# A helical minibinder against a YhcG nuclease domain

A surface that mixes aromatic rings, charged side chains and exposed backbone poses an awkward problem: a partner must cover the nonpolar patches without stranding the polar groups between them. The YhcG PDDEXK nuclease domain-containing protein from Bacillota presented such a surface, built from strands, loops and part of a helix. The structures and binding changes described here were computed, and none was observed in an experiment.

Target sequence, possibly a single domain of the protein: MKSKEYQRLDNNTKLKLINKEETVVSDFIKNPIVIKNKYNIDKEEITEKILKKLILEDLDNFLKELGTGFSYIENEYKIKVGNTYNYIDILLFNYIYNCFVVIELKVTELKKEHIGQIQIYMNYVDKNIKTINQDKTIGVIICKKDNGYYIEYSSDNRIFSKNYILS

Starting 72-residue minibinder: DDDDDDEYIARRHAIVQTYAAGLVASRNLIRALFAELRRRGVDVSDEEEIESIEFANEILHRFFQAALRAIR

The two are predicted to dock like this:
């Protein structure tokens, strides 16, 4: 099918569809993700709190930038890991791929500790929230700059990184 | 205490779990209805189907948020 939706896909995803290869939800997420900078904030001055505020104040646009099938659940989603509370930046669900999506925002380049953090959150969702008939939770780190190496060597194919840009 | 916190968190997870299942079920129902219309020769577009799914999702989201606010 060559719909409007198809035309907005990146080239690797288009090739998978042409070759009838299996796809995953991340194949349909744009890179970079465009976030509207309605306050005209200098991109070097932006904090994680401000970036999240920009996203949440224009949530419908952010979900469309992510792609098709994303539904918002909550920001700062509280979970209990052992005896400590942790907060997922943004929790989503994709009703096409039938899986939860953990979003973590970083205003820096991708760092290896970010991978460990999101893995804990994804595994928590798999253990405590998803049902047996839902697919494994995926993680998306939205960061200022992705060097690509930490994801490649993480050996967890459920974690993806995407850059953001301010428009 | 800790038991009350654990029960509260569990109740929120259950609401989220129910909402996620509802989104999938709603989409499946709408897709099945559009497929039946097309099978019977009714000219309905992919855009109309997507808009119907999105409208239903908007309504489901409002109920979900209300349910989250209602639990204690």
């Amino acid at each position: 099918m060559k719909s409007k939706e198809y035309q907005r896909l990146d080239n690797n995803t288009k090739l998978k569809l042409i070759n009838k290869e299996e796809t995953v939800v991340s194949d349909f997420i744009k890179n970079p993700i465009v976030i509207k900078n309605k306050y005209n904030i200098d991109k070097e001055e932006i904090t994680e709190k401000i970036l999240k505020k920009l996203i949440l104040e224009d949530l419908d646009n952010f979900l469309k930038e992510l792609g098709t099938g994303f539904s918002y659940i909550e920001n700062e989603y509280k979970i209990k890991v052992g005896n400590t509370y942790n907060y997922i930046d943004i929790l989503l669900f994709n009703y096409i791929y039938n899986c939860f999506v953990v979003i973590e925002l970083k205003v820096t380049e991708l760092k290896k500790e970010h991978i460990g953090q999101i893995q804990i959150y994804m595994n928590y969702v798999d253990k405590n929230i998803k049902t047996i008939n839902q697919d494994k939770t995926i993680g998306v780190i939205i960061c200022k700059k992705d060097n690509g190496y930490y994801i490649e060597y993480s050996s967890d194919n459920r974690i993806f990184s995407k850059n953001y840009i301010l428009s | 205490d800790d038991d009350d916190d654990d029960e509260y968190i569990a109740r929120r997870h259950a609401i989220v779990q129910t909402y996620a299942a509802g989104l999938v079920a709603s989409r499946n129902l709408i897709r099945a209805l559009f497929a039946e219309l097309r099978r019977r020769g009714v000219d309905v577009s992919d855009e109309e189907e997507i808009e119907s799914i999105e409208f239903a999702n908007e309504i489901l989201h409002r109920f979900f948020q209300a349910a989250l606010r209602a639990i204690r």

The binder's first helix ran across the site from the target's Lys80 and Tyr85 to its Tyr95 and Ile96, while the second met the target's Tyr72, Ile73 and Tyr95. Each variant was made from, and compared with, the best design so far, called the working design.

## The target's Tyr72 and the loops beyond

The first variant put phenylalanine in place of the binder's His61, a helix 2 residue that lay against the target's Tyr72 and hydrogen-bonded to its backbone. The substitution was predicted to improve binding, and the variant became the working design. Phe61 kept the packing but gave up the hydrogen bond. A nonpolar ring costs less to remove from water than an imidazole, which may have outweighed that loss.

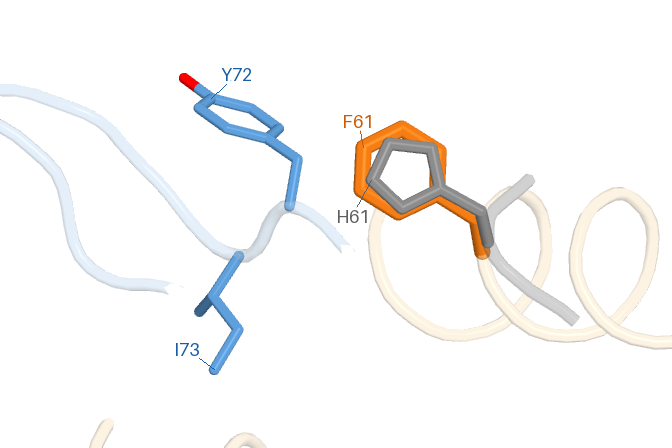
Phenylalanine in place of His61 beside the target's Tyr72 and Ile73, with the old side chain gray, the new one orange and target residues blue. The close-ups each come from a single predicted structure, whose polar contacts are dashed; the text counts only contacts that most of the models share.

Three helix 1 substitutions came together: arginine in place of Gln17, arginine in place of Val24 and tyrosine in place of Arg27. On the target, Gln17 had bonded to the Ile129 backbone and touched Thr131, Val24 had covered Phe93 and Tyr95, and Arg27 had rested on Tyr95 and Ile96. Predicted binding improved, and all three were carried forward.

Arg17 kept the old contacts and added a hydrogen bond to the target's Asn128 backbone. Arg24 bonded to the backbone of Tyr95 and Ile96 and lay against Asn98. Tyr27 covered the same residues as its predecessor, and the binder's Leu23 now met the target's Phe93. Arginine's long reach and hydrogen-bond donors suit exposed carbonyls, a plausible source of the gain, but no single substitution could be credited.

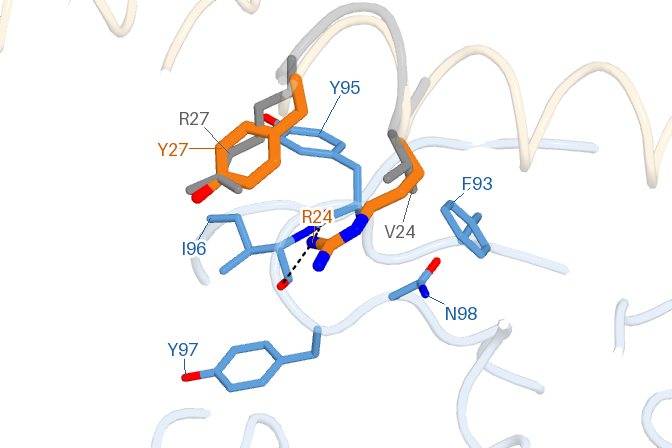
Arginine in place of Val24 and tyrosine in place of Arg27, near the target's Phe93, Tyr95, Ile96 and Asn98.

## The middle of helix 1 and the binder's loop

Asparagine was tried in place of His13, which hydrogen-bonded to the target's Tyr77 and Tyr124 and packed against both and Ile129. Predicted binding held steady, and histidine stayed. Asn13 preserved the hydrogen bonds and the Ile129 contact without packing on the tyrosines, while the binder's Asp5 gained a salt bridge to the target's Lys78. Polar pairing may have mattered more here than the ring.

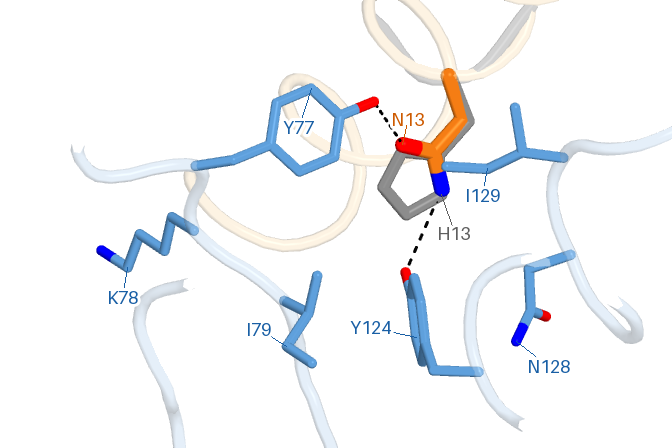
Asparagine in place of His13 among the target's Tyr77, Tyr124 and Ile129.

The binder's Ala21 only grazed the target's Gln134. Leucine in its place made no appreciable difference to predicted binding and was not kept. Leu21 reached the target's Thr131, but that small, partly polar neighbor probably offered little hydrophobic reward.

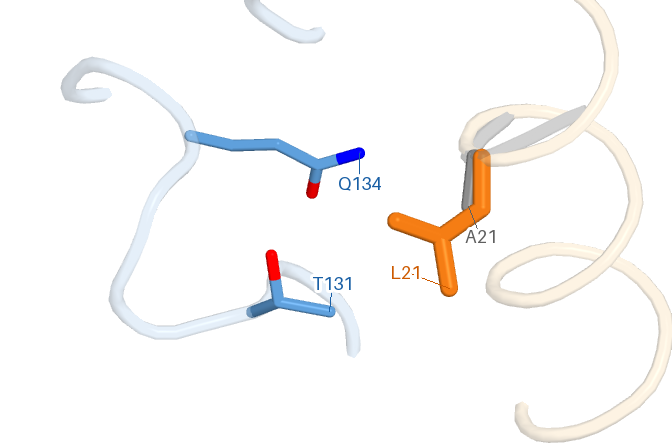
Leucine in place of Ala21 near the target's Thr131 and Gln134.

Threonine was put in place of Ser45, a binder loop residue with no lasting target contact. Binding was predicted to be unaffected, and serine remained. Thr45 also stayed clear of the target, so its extra methyl group had nothing there to engage.

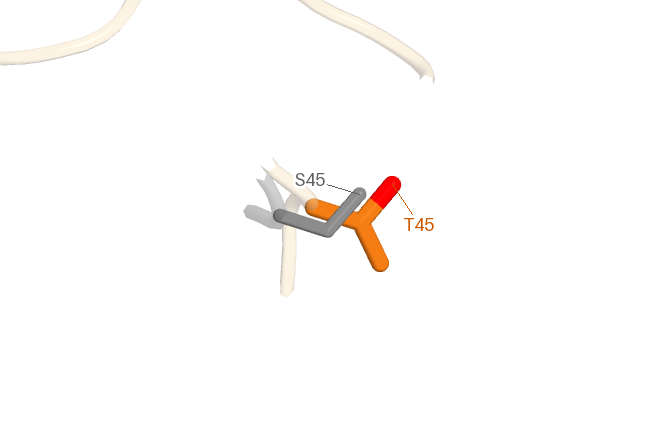
Threonine in place of Ser45, with no target residue near enough to be drawn.

Another variant had glutamine in place of Ala20, whose methyl group sat against the target's Phe93 and Phe100. This was predicted to impair binding severely, and the variant was discarded. Gln20 still touched both rings and even hydrogen-bonded to the target's Gln134. A longer, polar side chain probably crowded this aromatic patch and shed water at a cost the new bond could not repay.

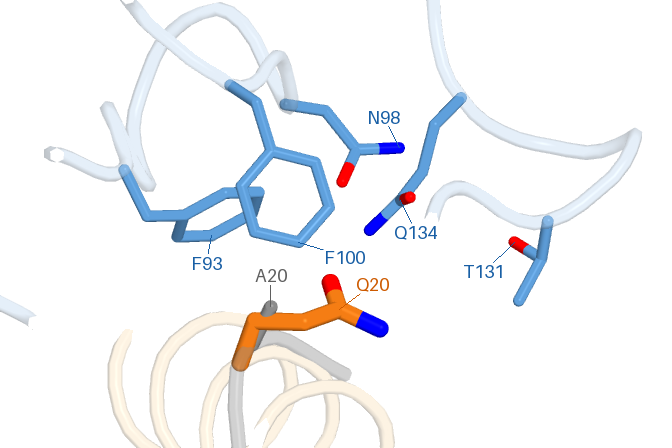
Glutamine in place of Ala20 beside the target's Phe93, Phe100 and Gln134.

## The charged edge near the target's Glu74 and Lys78

One variant combined glutamine in place of Arg12, asparagine in place of His13 and glutamate in place of Phe63. Arg12 had formed a salt bridge with the target's Glu74, His13 had engaged Tyr77, Tyr124 and Ile129, and Phe63, on helix 2, had no persistent target contact. The combination was predicted to impair binding and was set aside. Gln12 traded the salt bridge for packing on the target's Tyr77 and a bond to the Lys78 backbone, Asn13 behaved as before, and Glu63 stayed off the target. Since Asn13 alone had been tolerated, suspicion fell on the other substitutions.

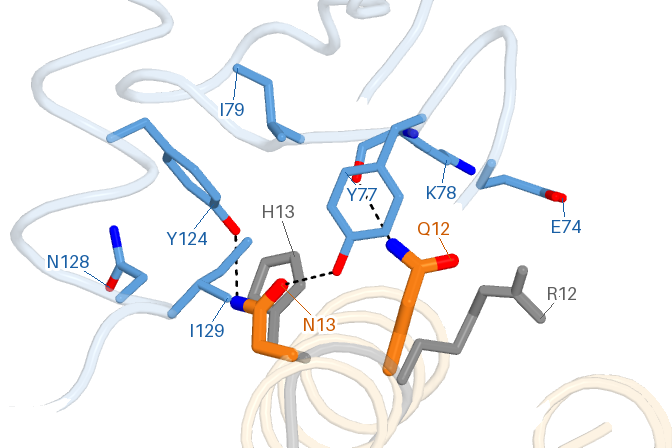
Glutamine in place of Arg12 and asparagine in place of His13, near the target's Glu74, Tyr77, Lys78 and Tyr124.

The same substitutions at Arg12 and His13 were then paired with arginine in place of Phe55, another helix 2 residue without a regular target contact. Predicted binding stayed level with the working design, which was retained. Gln12 and Asn13 repeated their contacts, and Arg55 made none that lasted. The Glu74 salt bridge thus appeared dispensable, and Glu63 became the likelier cause of the preceding loss, perhaps by disturbing the binder's own packing. Neither inference was tested by a single substitution.

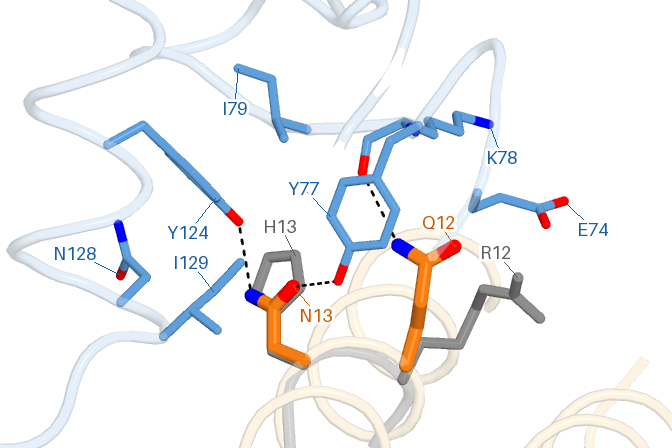
Gln12 and Asn13 of the Arg55 variant, near the target's Glu74, Tyr77, Lys78 and Tyr124.

Valine in place of Ile9 shortened a helix 1 side chain that leaned on the target's Tyr85. No real change in binding was predicted, so isoleucine stayed. Val9 touched the target's Lys78 instead, and the hydrogen bond to Tyr85 passed from the binder's Asp5 to Asp6. This end of the helix seemed able to exchange partners cheaply.

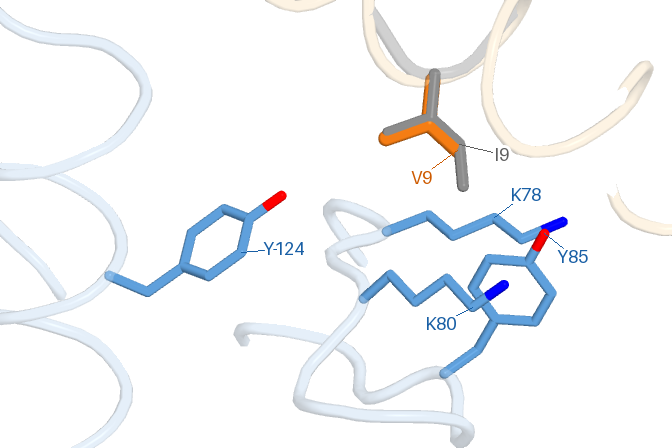
Valine in place of Ile9 near the target's Lys78, Lys80 and Tyr85.

## Around the target's Ile73 and Phe93

Isoleucine was put in place of Tyr19, whose ring on helix 1 covered the target's Ile73. Predicted binding weakened, and tyrosine was retained. Ile19 scarcely reached Ile73, and the binder's Phe64 lost its hold on that residue too. Although new contacts appeared elsewhere, the shorter, branched side chain apparently left this hydrophobic spot poorly covered.

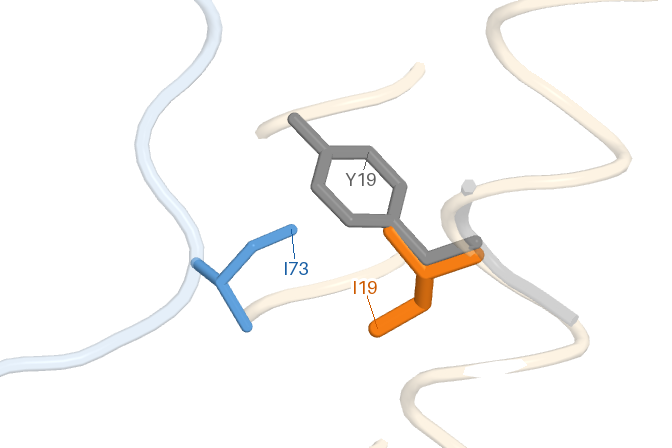
Isoleucine in place of Tyr19 by the target's Ile73, with the old binder laid onto the new pose.

On helix 2, Gln65 had bonded to the target's Ile73 backbone in the starting design but by now only brushed that residue. Arginine in its place left predicted binding much as it was and was not adopted. Arg65 skimmed the target's Ile73 and Glu74 without forming a salt bridge, so the opposite charges probably gained little from being neighbors.

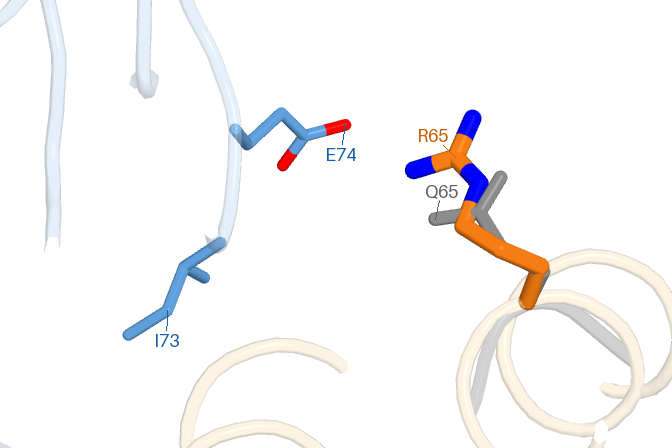
Arginine in place of Gln65 near the target's Ile73 and Glu74.

Isoleucine in place of Leu23 reshaped a helix 1 side chain that rested on the target's Phe93. The isomers were predicted to bind about equally, and leucine stayed. Ile23 touched the target's Tyr95 as well as Phe93, suggesting that either aliphatic shape could serve.

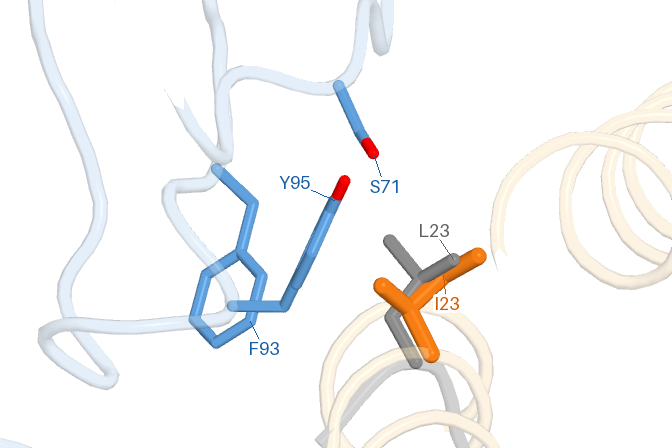
Isoleucine in place of Leu23 near the target's Ser71, Phe93 and Tyr95.

## The target's Tyr85, Tyr95 and Ile73

Methionine was tried in place of Ile9, the binder residue against the target's Tyr85. It was predicted neither to improve nor to impair binding, and was not kept. Met9 spread across the target's Lys78, Ile79, Lys80 and Tyr85, while the binder's Asp5 lost its bond to Tyr85. As with valine, the result suggested an accommodating position where size mattered little.

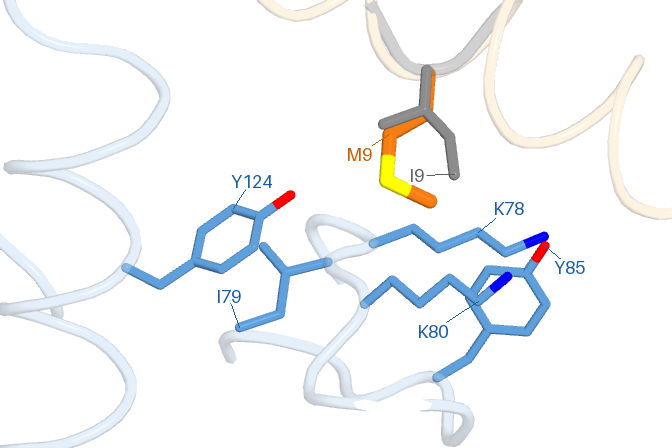
Methionine in place of Ile9 beside the target's Lys78, Ile79, Lys80 and Tyr85, with the old binder laid onto the new pose.

Glutamate in place of Asp3 was combined with valine in place of Ile9 and leucine in place of Ala21. Asp3 had no stable target contact, Ile9 met the target's Tyr85, and Ala21 lay just within reach of Gln134. Predicted binding was essentially unchanged, and none was carried forward. Glu3 stayed free, while Val9 and Leu21 again found the target's Lys78 and Thr131, respectively. Substitutions that had been neutral separately showed no sign of cooperating.

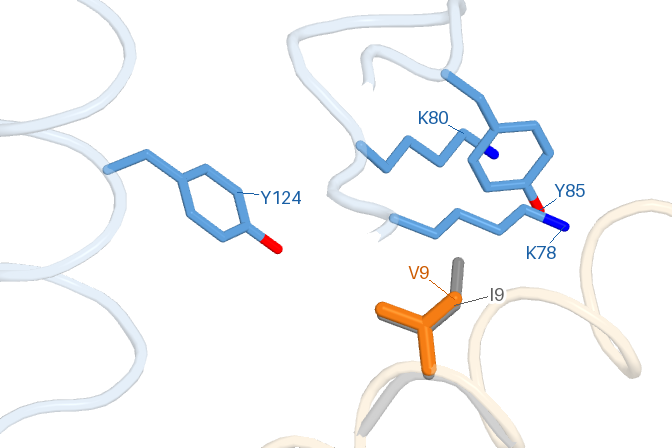
Valine in place of Ile9 in the combined variant, near the target's Lys78, Lys80 and Tyr85.

Histidine was put in place of Asn57, a helix 2 residue that had originally hydrogen-bonded to the target's Tyr95 but now only skirted it and Ser71. The prediction showed no clear shift in binding, and asparagine remained. His57 packed against Tyr95, which may have added little because the binder's Tyr27 and Ile53 already did so.

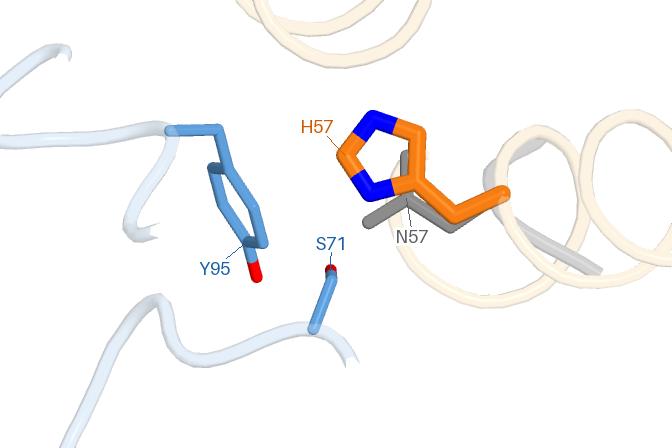
Histidine in place of Asn57 near the target's Ser71 and Tyr95.

Arginine in place of Tyr19 again altered the binder's cover over the target's Ile73. It was predicted to impair binding and was dropped. Arg19 still packed on Ile73 and added a hydrogen bond to the target's Tyr72 backbone, so simple loss of contact was not the explanation. With isoleucine also unfavorable, the broad, rigid face of an aromatic ring was probably what suited this spot.

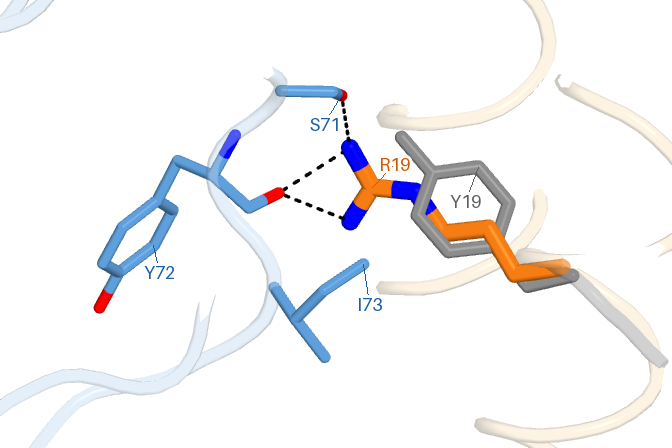
Arginine in place of Tyr19 beside the target's Ser71, Tyr72 and Ile73.

## What the site asks of a binder

The best design carried Arg17, Arg24, Tyr27 and Phe61. It was predicted to bind better than the starting design, and its interface was modelled with confidence.

Its sequence: DDDDDDEYIARRHAIVRTYAAGLRASYNLIRALFAELRRRGVDVSDEEEIESIEFANEILFRFFQAALRAIR

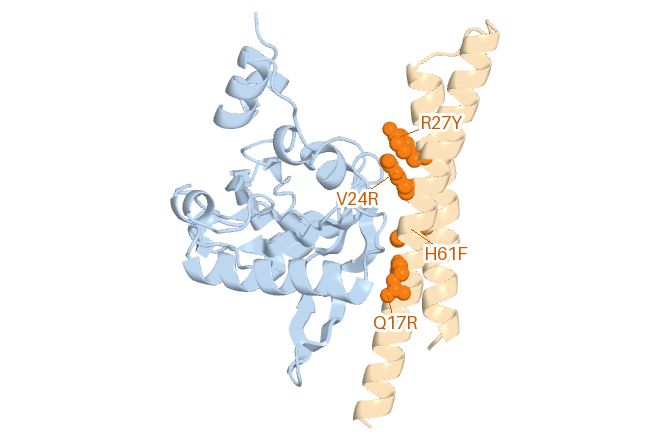
The whole final complex, with the target pale blue, the binder pale orange and the side chains that differ from the start as orange spheres.

The predictions favored a closely fitted, largely nonpolar center: small Ala20 against the target's Phe93 and Phe100, aromatic Tyr19 over Ile73, and Phe61 against Tyr72. The binder's Val16 and Phe64 also covered Ile73 but were never varied. Around that center, binder position 13 accepted histidine or asparagine as a partner for the target's Tyr77 and Tyr124, and position 23 accepted leucine or isoleucine on Phe93. At the target's loops, the predictions favored Arg17 and Arg24 bonding to backbone and Tyr27 covering Tyr95 and Ile96, though only as a set.

They argued against a larger polar residue at binder position 20, against giving up the ring at 19 and, less certainly, against glutamate at 63. Added contact at positions 9, 21 and 57 brought no predicted gain, and new hydrogen bonds at 19 and 20 did not make up for side chains that seemed ill suited to the nonpolar center.